The target was a ribosome hibernation promoting factor from Planctomycetota, or possibly one domain of it: MQLNMTGRHIDISDAMRDYSQGKVDKLARYYDRITSVDVICEQEASRYRVEMVVRADHKHTFVAHVDASEFYEAVDLLVDKMGRQLTDHKDKVRNRKHSKTGLRMPEAE

The starting design was a 77-residue minibinder: QLRFPNEEDERAARRFARVARRAMREMGLTDEQVEAFLREVLSHDHGFPIQRYAGDPEELREYVEARVDQWIEENLQ

The two are predicted to dock like this:
Amino acid sequence: MQLNMTGRHIDISDAMRDYSQGKVDKLARYYDRITSVDVICEQEASRYRVEMVVRADHKHTFVAHVDASEFYEAVDLLVDKMGRQLTDHKDKVRNRKHSKTGLRMPEAE
Amino acid sequence: QLRFPNEEDERAARRFARVARRAMREMGLTDEQVEAFLREVLSHDHGFPIQRYAGDPEELREYVEARVDQWIEENLQ
């Protein structure tokens, strides 16, 4: 699975890349049509913001992001969060129109 | 408060906002929700991930729609 990592104000070490690659490879267990993954990291002061963009067949794109005080923690949380989105994707694909039109209910917190 | 280090970041952010506003309105979101989304994304990211996709309109649209979907799950469940 192709992983592209980009950092802003942070250098991506080989250890960070190897760790991230291993975690990202597990996403195929949730959805096997993934074509590429971008991981974008930013460090601002004592916070890491990490975003993941997963691209799949049929131009499906999934985005998740997390903030954490540690890079590796951020990657762990992010892969879990993306895994949940990919699992839920099966339902969203079946109800694609309803998902878009159902957004008129967003009064909840 | 949108603070961008250069004109390229600011231009990318404006492009993102135009696409996001259109997509979110098509999804039925209110203007208040659109502005809340843009305030959160643009001030938090400082435009950084947006620049990566700003050069291709289709990639930008796909990224925007995915970011909106994520924001909805986090804020409007």

The site lay mainly on the target's β-strands, where the nonpolar Ile40, Val53 and Val63 sat among charged and polar residues, including Arg8, Asp38, Glu42, Arg49, Glu51, Arg55 and His65. All structures and changes in binding described here were predicted, not measured. Each candidate was compared with the parent sequence, meaning the best design up to that point.

## Candidate 1: Pro49 to Ala

Pro49, in the binder's third helix, was mutated to Ala. Its contacts were unknown, because the starting design could not be placed reliably on the target. The variant behaved in the prediction as a greatly improved binder and became the parent sequence. Ala49 rested against target Ile40 and Glu51. A small side chain probably suited this close approach, and removing proline also freed a backbone NH.

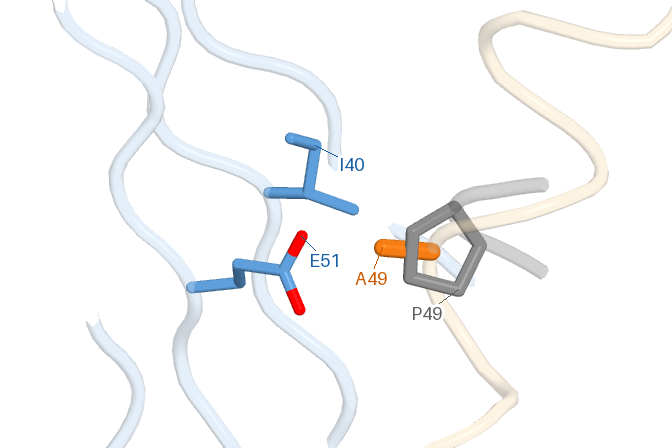
Pro49 to Ala, with the old side chain in gray, the new one in orange, and target Ile40 and Glu51 in blue. Throughout, dashed lines are the polar contacts of just the one model drawn; the discussion ignores those that don't recur across predictions.

## Candidate 2: Gln70 to Val

Gln70, in the binder's fourth helix, hydrogen-bonded to the backbone of target Val63. After mutation to Val, the modelled interface was plausibly less stable, and the parent sequence was kept. Val70 lay against target Val63 and His65, and the binder shifted, its Asp45 trading a salt bridge with target Arg49 for one with Arg8. Nonpolar contact apparently did not repay the lost hydrogen bond.

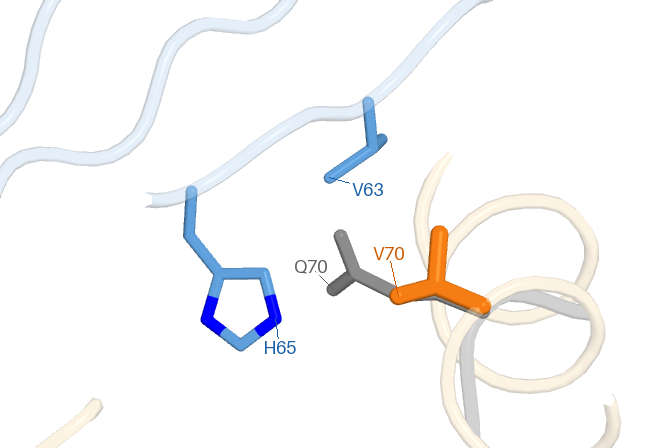
Gln70 to Val near target Val63 and His65, with the old binder superposed on the new pose.

## Candidate 3: Gln70 to Ala

The same glutamine, with its bond to the target backbone, was shortened to Ala. Predicted binding deteriorated versus the parent sequence, and Gln70 stayed. Ala70 only grazed target Val63, and the binder moved, losing its salt bridges to target Arg8 and Arg49. The glutamine amide may have helped hold the binder in register.

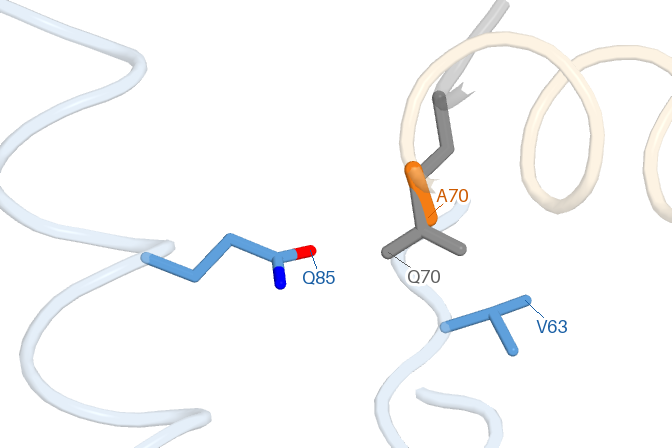
Gln70 to Ala, with target Val63 and Gln85.

## Candidate 4: Tyr63 to Met

Binder Tyr63, in the fourth helix, hydrogen-bonded to target Glu51 and packed against Glu51, Val53 and Val63. Relative to the parent sequence, mutation to Met made a far poorer predicted binder, which was discarded. No dependable arrangement of the complex emerged. Methionine is hydrophobic, but lacks the ring and hydroxyl that probably let tyrosine serve the valines and the carboxylate at once.

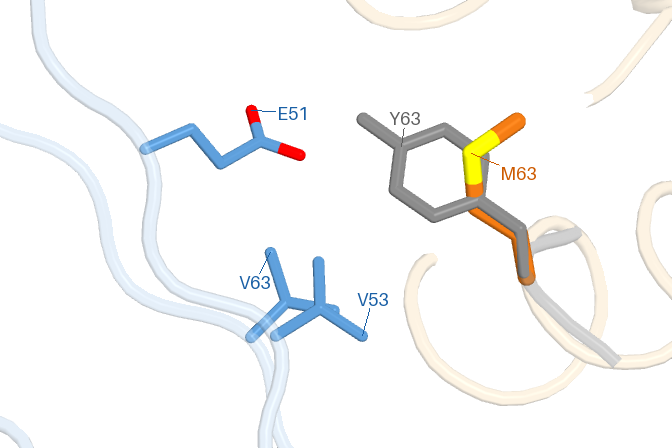
Tyr63 to Met, superposed on the earlier pose beside target Glu51, Val53 and Val63.

## Candidate 5: Phe48 to Met

Binder Phe48, in the third helix, lay across target Ile40, Glu42, Arg49, Val50 and Glu51, while its backbone hydrogen-bonded to Arg8. Carrying Met instead, the binder was expected to attach less firmly, so the mutation was dropped. Met48 reached only target Ile40 and Glu42, and binder Ala49 lost touch with target Glu51. The flexible chain seemed unable to span the patch.

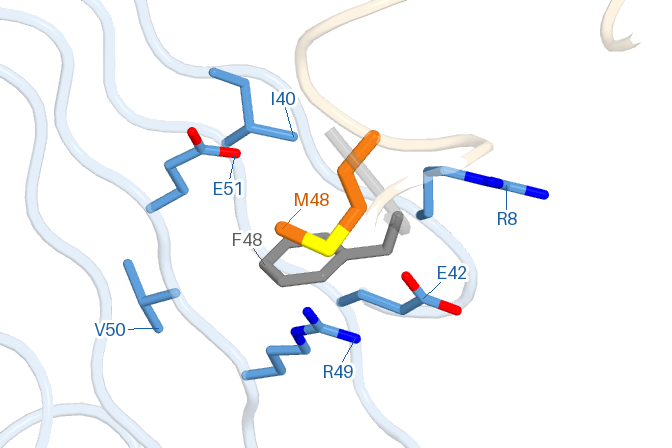
Phe48 to Met, with target Arg8, Ile40, Glu42, Arg49, Val50 and Glu51.

## Candidate 6: His46 to Arg

His46, in the binder loop before the third helix, leaned on target His65 and hydrogen-bonded to it. The candidate carrying Arg here underperformed the parent sequence in predicted binding and was set aside. Arg46 found no lasting partner, and in the altered pose binder Asp45 left target Arg49 and approached the like-charged Glu51. Arginine was perhaps too long to reproduce the histidine's fit.

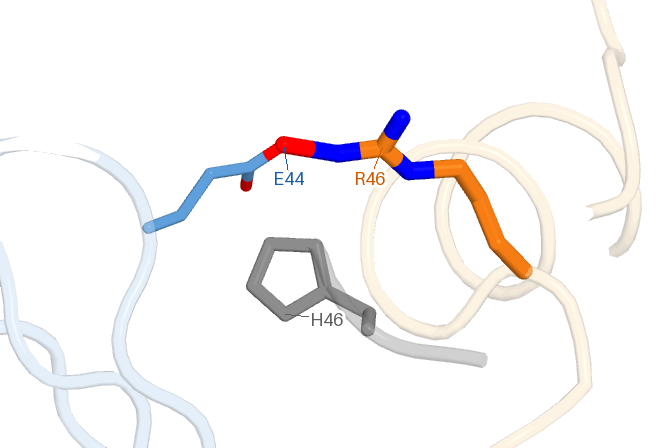
His46 to Arg near target Glu44, with the old binder superposed on the new pose.

## Candidate 7: Phe48 to Trp

Binder Phe48, which reached from target Ile40 and Glu42 across to Arg49 and Glu51, was enlarged to Trp. The variant behaved as a compromised binder in the prediction and was not retained. The binder shifted, and Trp48 lay against target Arg8, His9 and Glu42. The larger ring probably could not sit where phenylalanine had.

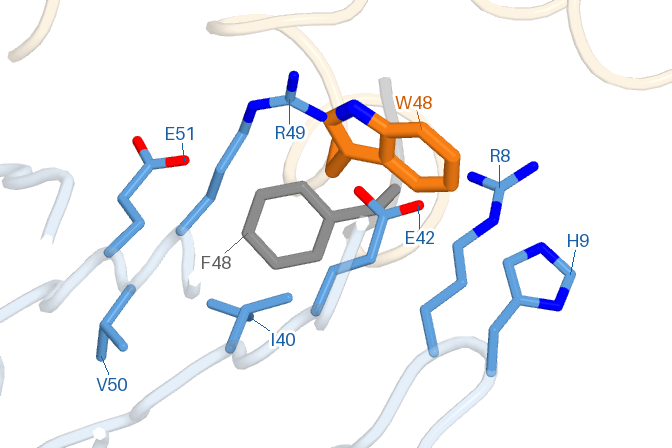
Phe48 to Trp, with target residues including Arg8, His9, Ile40 and Glu42.

## Candidate 8: Asp45 to Pro

Asp45, in the binder loop, formed a salt bridge with target Arg49 but also lay near the target's acidic Glu44 and Asp67. With Pro in its place, the computed interface was plausibly less stable, and Asp45 was kept. Pro45 merely brushed target Glu44. The fourth helix gained contacts, but backbone hydrogen bonds to target Arg49 and Arg8 disappeared. Losing the salt bridge and constraining the loop likely outweighed any relief from repulsion.

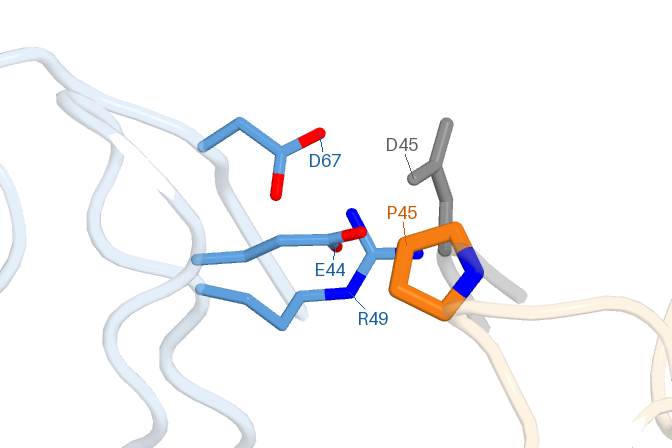
Asp45 to Pro, with target Glu44, Arg49 and Asp67.

## Candidate 9: Ala66 to Leu

Binder Ala66, which touched target Thr61 from the fourth helix, was mutated to Leu. Computed binding declined, and the parent sequence stood. Leu66 contacted target Val53, Thr61, Phe62 and Val63, but binder Tyr63 lost its packing against those valines. The leucine appeared to compete for surface that the tyrosine had used well.

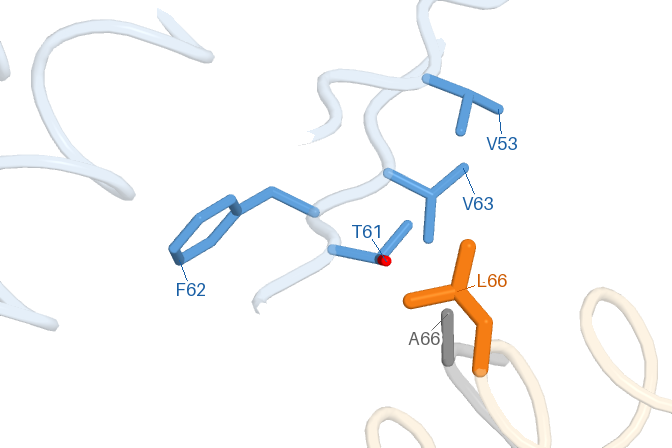
Ala66 to Leu, with target Val53, Thr61, Phe62 and Val63.

## Candidate 10: Arg67 to Glu

Binder Arg67, in the fourth helix, formed a salt bridge with target Glu51 and lay against target Val63. Mutation to Glu made a much poorer predicted binder than the parent sequence and was rejected. The variant could not be positioned with confidence. The charge reversal presumably replaced attraction to Glu51 with repulsion.

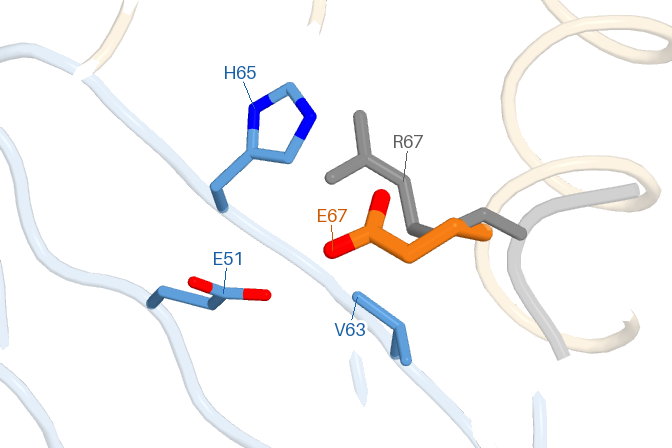
Arg67 to Glu, with target Glu51, Val63 and His65.

## Candidate 11: Phe48 to Tyr and Glu62 to Met

Binder Phe48, on the patch around target Ile40, became Tyr, while binder Glu62, which skimmed target Arg55 from the fourth helix, became Met. Carrying both, the binder was expected to attach far less firmly, and neither was adopted. No reliable pose remained to explain why. An awkwardly placed hydroxyl or the loss of an acid near Arg55 could have contributed, but the effects could not be separated.

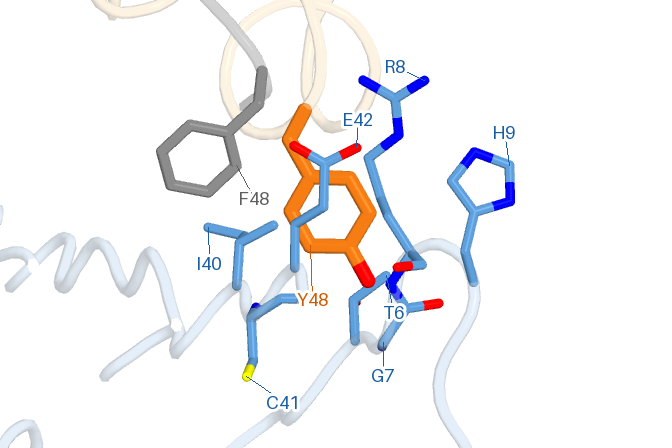
Phe48 to Tyr, superposed on the earlier pose near target Thr6, Arg8, Ile40 and Glu42.

## Candidate 12: Asp9 to Lys

Asp9, in the binder's first helix, formed a salt bridge with target Arg8. The candidate carrying Lys fell short of the parent sequence in predicted binding and went no further. Lys9 made no consistent contact, and binder Phe48 lost its backbone bond to target Arg8 and its packing against Arg49 and Val50. The salt bridge may have steadied this edge of the interface.

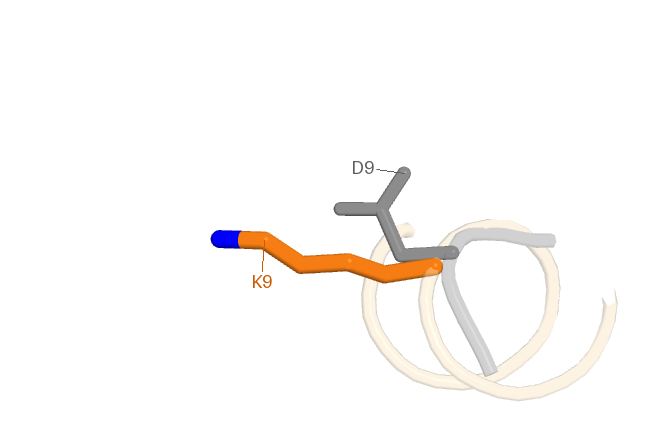
Asp9 to Lys, with the old binder superposed on the new pose and no target residue near enough to draw.

## Candidate 13: Phe48 to His

Binder Phe48, seated against target Ile40 and its neighbours, was mutated to the smaller, more polar His. The variant behaved as a weaker binder in the prediction, leaving the parent sequence unchanged. In a shifted pose, His48 lay against target Arg8 and hydrogen-bonded to it. That partnership seemed a poor exchange for the patch it had left.

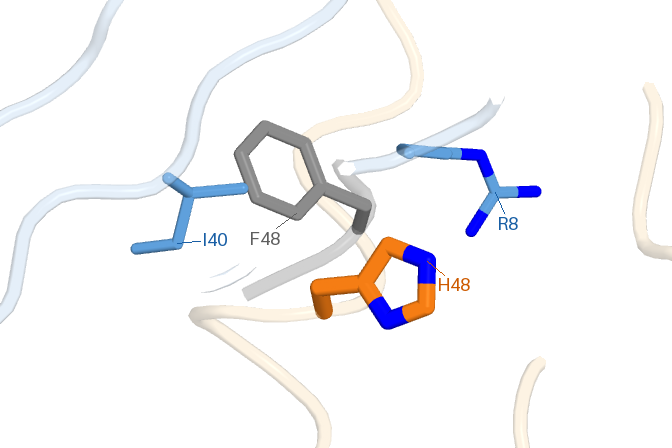
Phe48 to His near target Arg8 and Ile40, with the old binder superposed on the new pose.

## Candidate 14: His46 to Asp

Binder His46, the loop's partner for target His65, was mutated to Asp. The modelled interface was plausibly far less stable, and His46 was retained. The complex had no trustworthy geometry. Another carboxylate beside binder Asp45 may have been unwelcome so near the target's acidic residues.

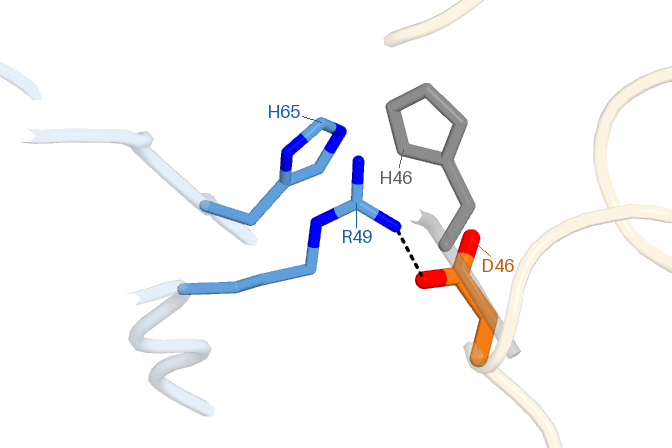
His46 to Asp, with target Arg49 and His65.

## Candidate 15: Asp9 to Pro

Binder Asp9, paired with target Arg8, was mutated to Pro. Predicted binding deteriorated versus the parent sequence, which was kept. Pro9 had no persistent contact with the target, and backbone hydrogen bonds to target Arg8 and Arg49 were lost. As with lysine, the missing salt bridge was a likely cause, although proline may also have disturbed the first helix.

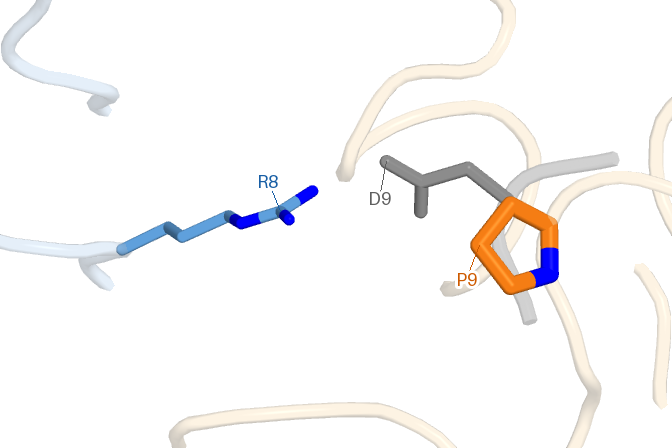
Asp9 to Pro, with target Arg8.

## Candidate 16: Ala49 to Ile

Binder Ala49 sat against target Ile40 and Glu51. Relative to the parent sequence, mutation to Ile gave a far poorer predicted binder and was discarded. The variant found no convincing position on the target. There was probably too little room here for a bulky, β-branched side chain.

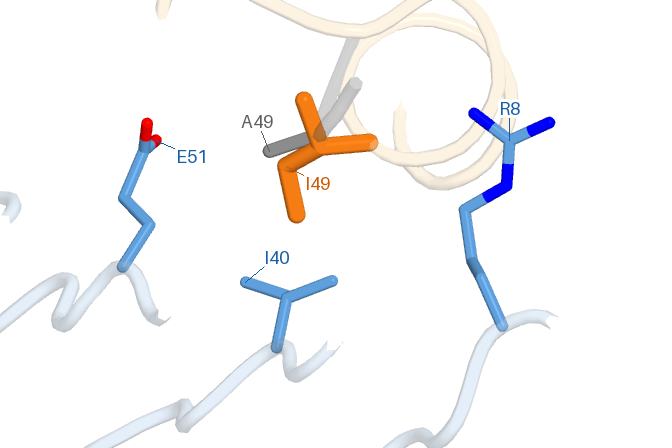
Ala49 to Ile, superposed on the earlier pose beside target Arg8, Ile40 and Glu51.

## Candidate 17: Phe48 to Pro

Binder Phe48, with its ring by target Ile40 and its backbone bonded to target Arg8, was mutated to Pro. This binder was expected to attach more firmly and became the parent sequence. Unlike Met, Trp and His, Pro48 kept contact with the whole group of target Ile40, Glu42, Arg49 and Glu51. Binder Tyr53 gained a hydrogen bond to target Arg55, and binder Gln51 and Arg52 settled against target Arg8 and Thr6, respectively, although losses included the salt bridge from Arg52 to target Asp38. Proline often suits the start of a helix, and may have stiffened this one while still covering the patch.

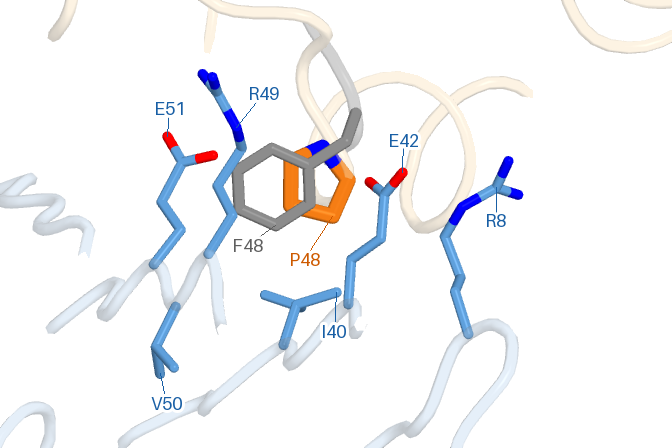
Phe48 to Pro, with target Arg8, Ile40, Glu42, Arg49, Val50 and Glu51.

## Candidate 18: Gln51 to Ala and Arg52 to His

In the binder's third helix, Gln51 rested on target Arg8, and Arg52 on target Thr6 and Ile40. The candidate carrying Ala51 and His52 outperformed the parent sequence in predicted binding and replaced it. Ala51 scarcely reached Arg8, His52 kept the arginine's contacts, and binder Tyr53 gained packing against target Ile40. Shorter side chains may have let the helix seat better, but neither mutation could be credited alone.

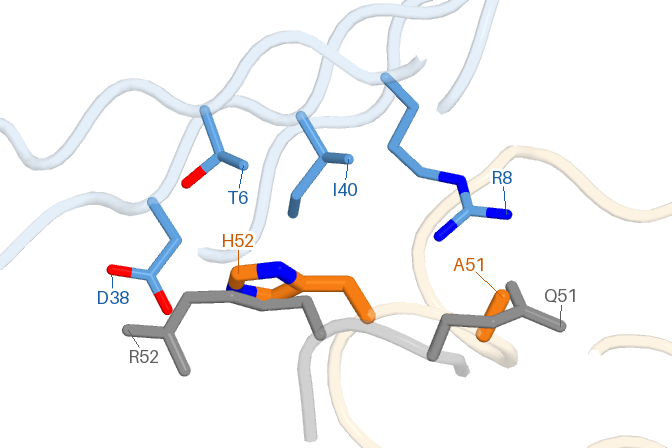
Gln51 to Ala and Arg52 to His, with target Thr6, Arg8, Asp38 and Ile40.

## Candidate 19: Tyr53 to Met and Gln70 to Leu

Binder Tyr53, in the third helix, hydrogen-bonded to target Asp38 and Arg55 and covered Ile40 and Val53. Binder Gln70 lay on target Val63, bonding to its backbone and to Gln85. With Met53 and Leu70, the variant behaved as a severely compromised binder in the prediction and was rejected. Met53 hardly met target Arg55, Leu70 lay against target Val63 and His65, and the displaced binder lost its loop hydrogen bonds to target Arg49, Glu51 and His65. Removing the hydroxyl and amide probably loosened the register, though each mutation's share remained unknown.

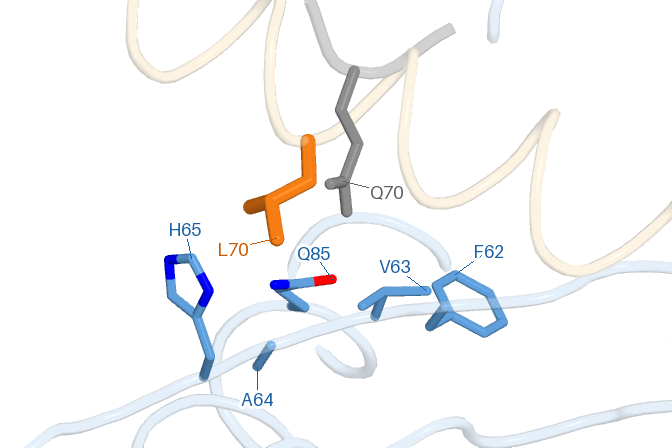
Gln70 to Leu, with target Phe62, Val63, Ala64, His65 and Gln85.

## What the predictions favored

The best design was candidate 18, which combined Phe48 to Pro, Pro49 to Ala, Gln51 to Ala and Arg52 to His. It had a confidently modelled interface and was predicted to bind far better than the starting design.

Its sequence was: QLRFPNEEDERAARRFARVARRAMREMGLTDEQVEAFLREVLSHDHGPAIAHYAGDPEELREYVEARVDQWIEENLQ

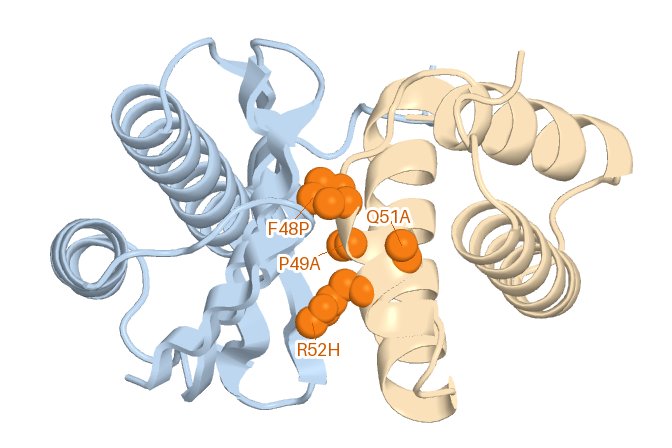
The final complex, with the target in pale blue, the binder in pale orange, and side chains that differ from the start as orange spheres.

The predictions favored compact residues where the binder's third helix met the target around Ile40 and Glu51: Pro at position 48 and Ala at 49. The backbones of binder His46, Gly47 and Ala49 hydrogen-bonded to target Arg49 or Glu51, and binder Ala51 and His52 were favored as a pair. Binder Tyr53 and Tyr63 covered nonpolar target side chains while bonding to charged neighbours, a small residue at 66 apparently left Tyr63 room, and Gln70 supplied an amide for the target backbone.

The favored binder also kept Asp9 opposite target Arg8, Asp45 and His46 in the loop, and Arg67 in the fourth helix. Some partners changed along the way: in the final model, Asp45 bonded to target His65, and Arg67 retained only its packing against target Val63. Binder Glu62 and Glu73 formed salt bridges with target Arg55 and Lys92, respectively, although neither was tested alone.

The predictions disfavored added bulk at binder positions 49 and 66, residues at 48 that left part of the patch uncovered, charge reversal at 9 or 67, Arg or Asp at 46, and proline at 9, 45 or 49. They also disfavored trading the hydrogen-bonding side chains at 63 and 70 for purely nonpolar ones.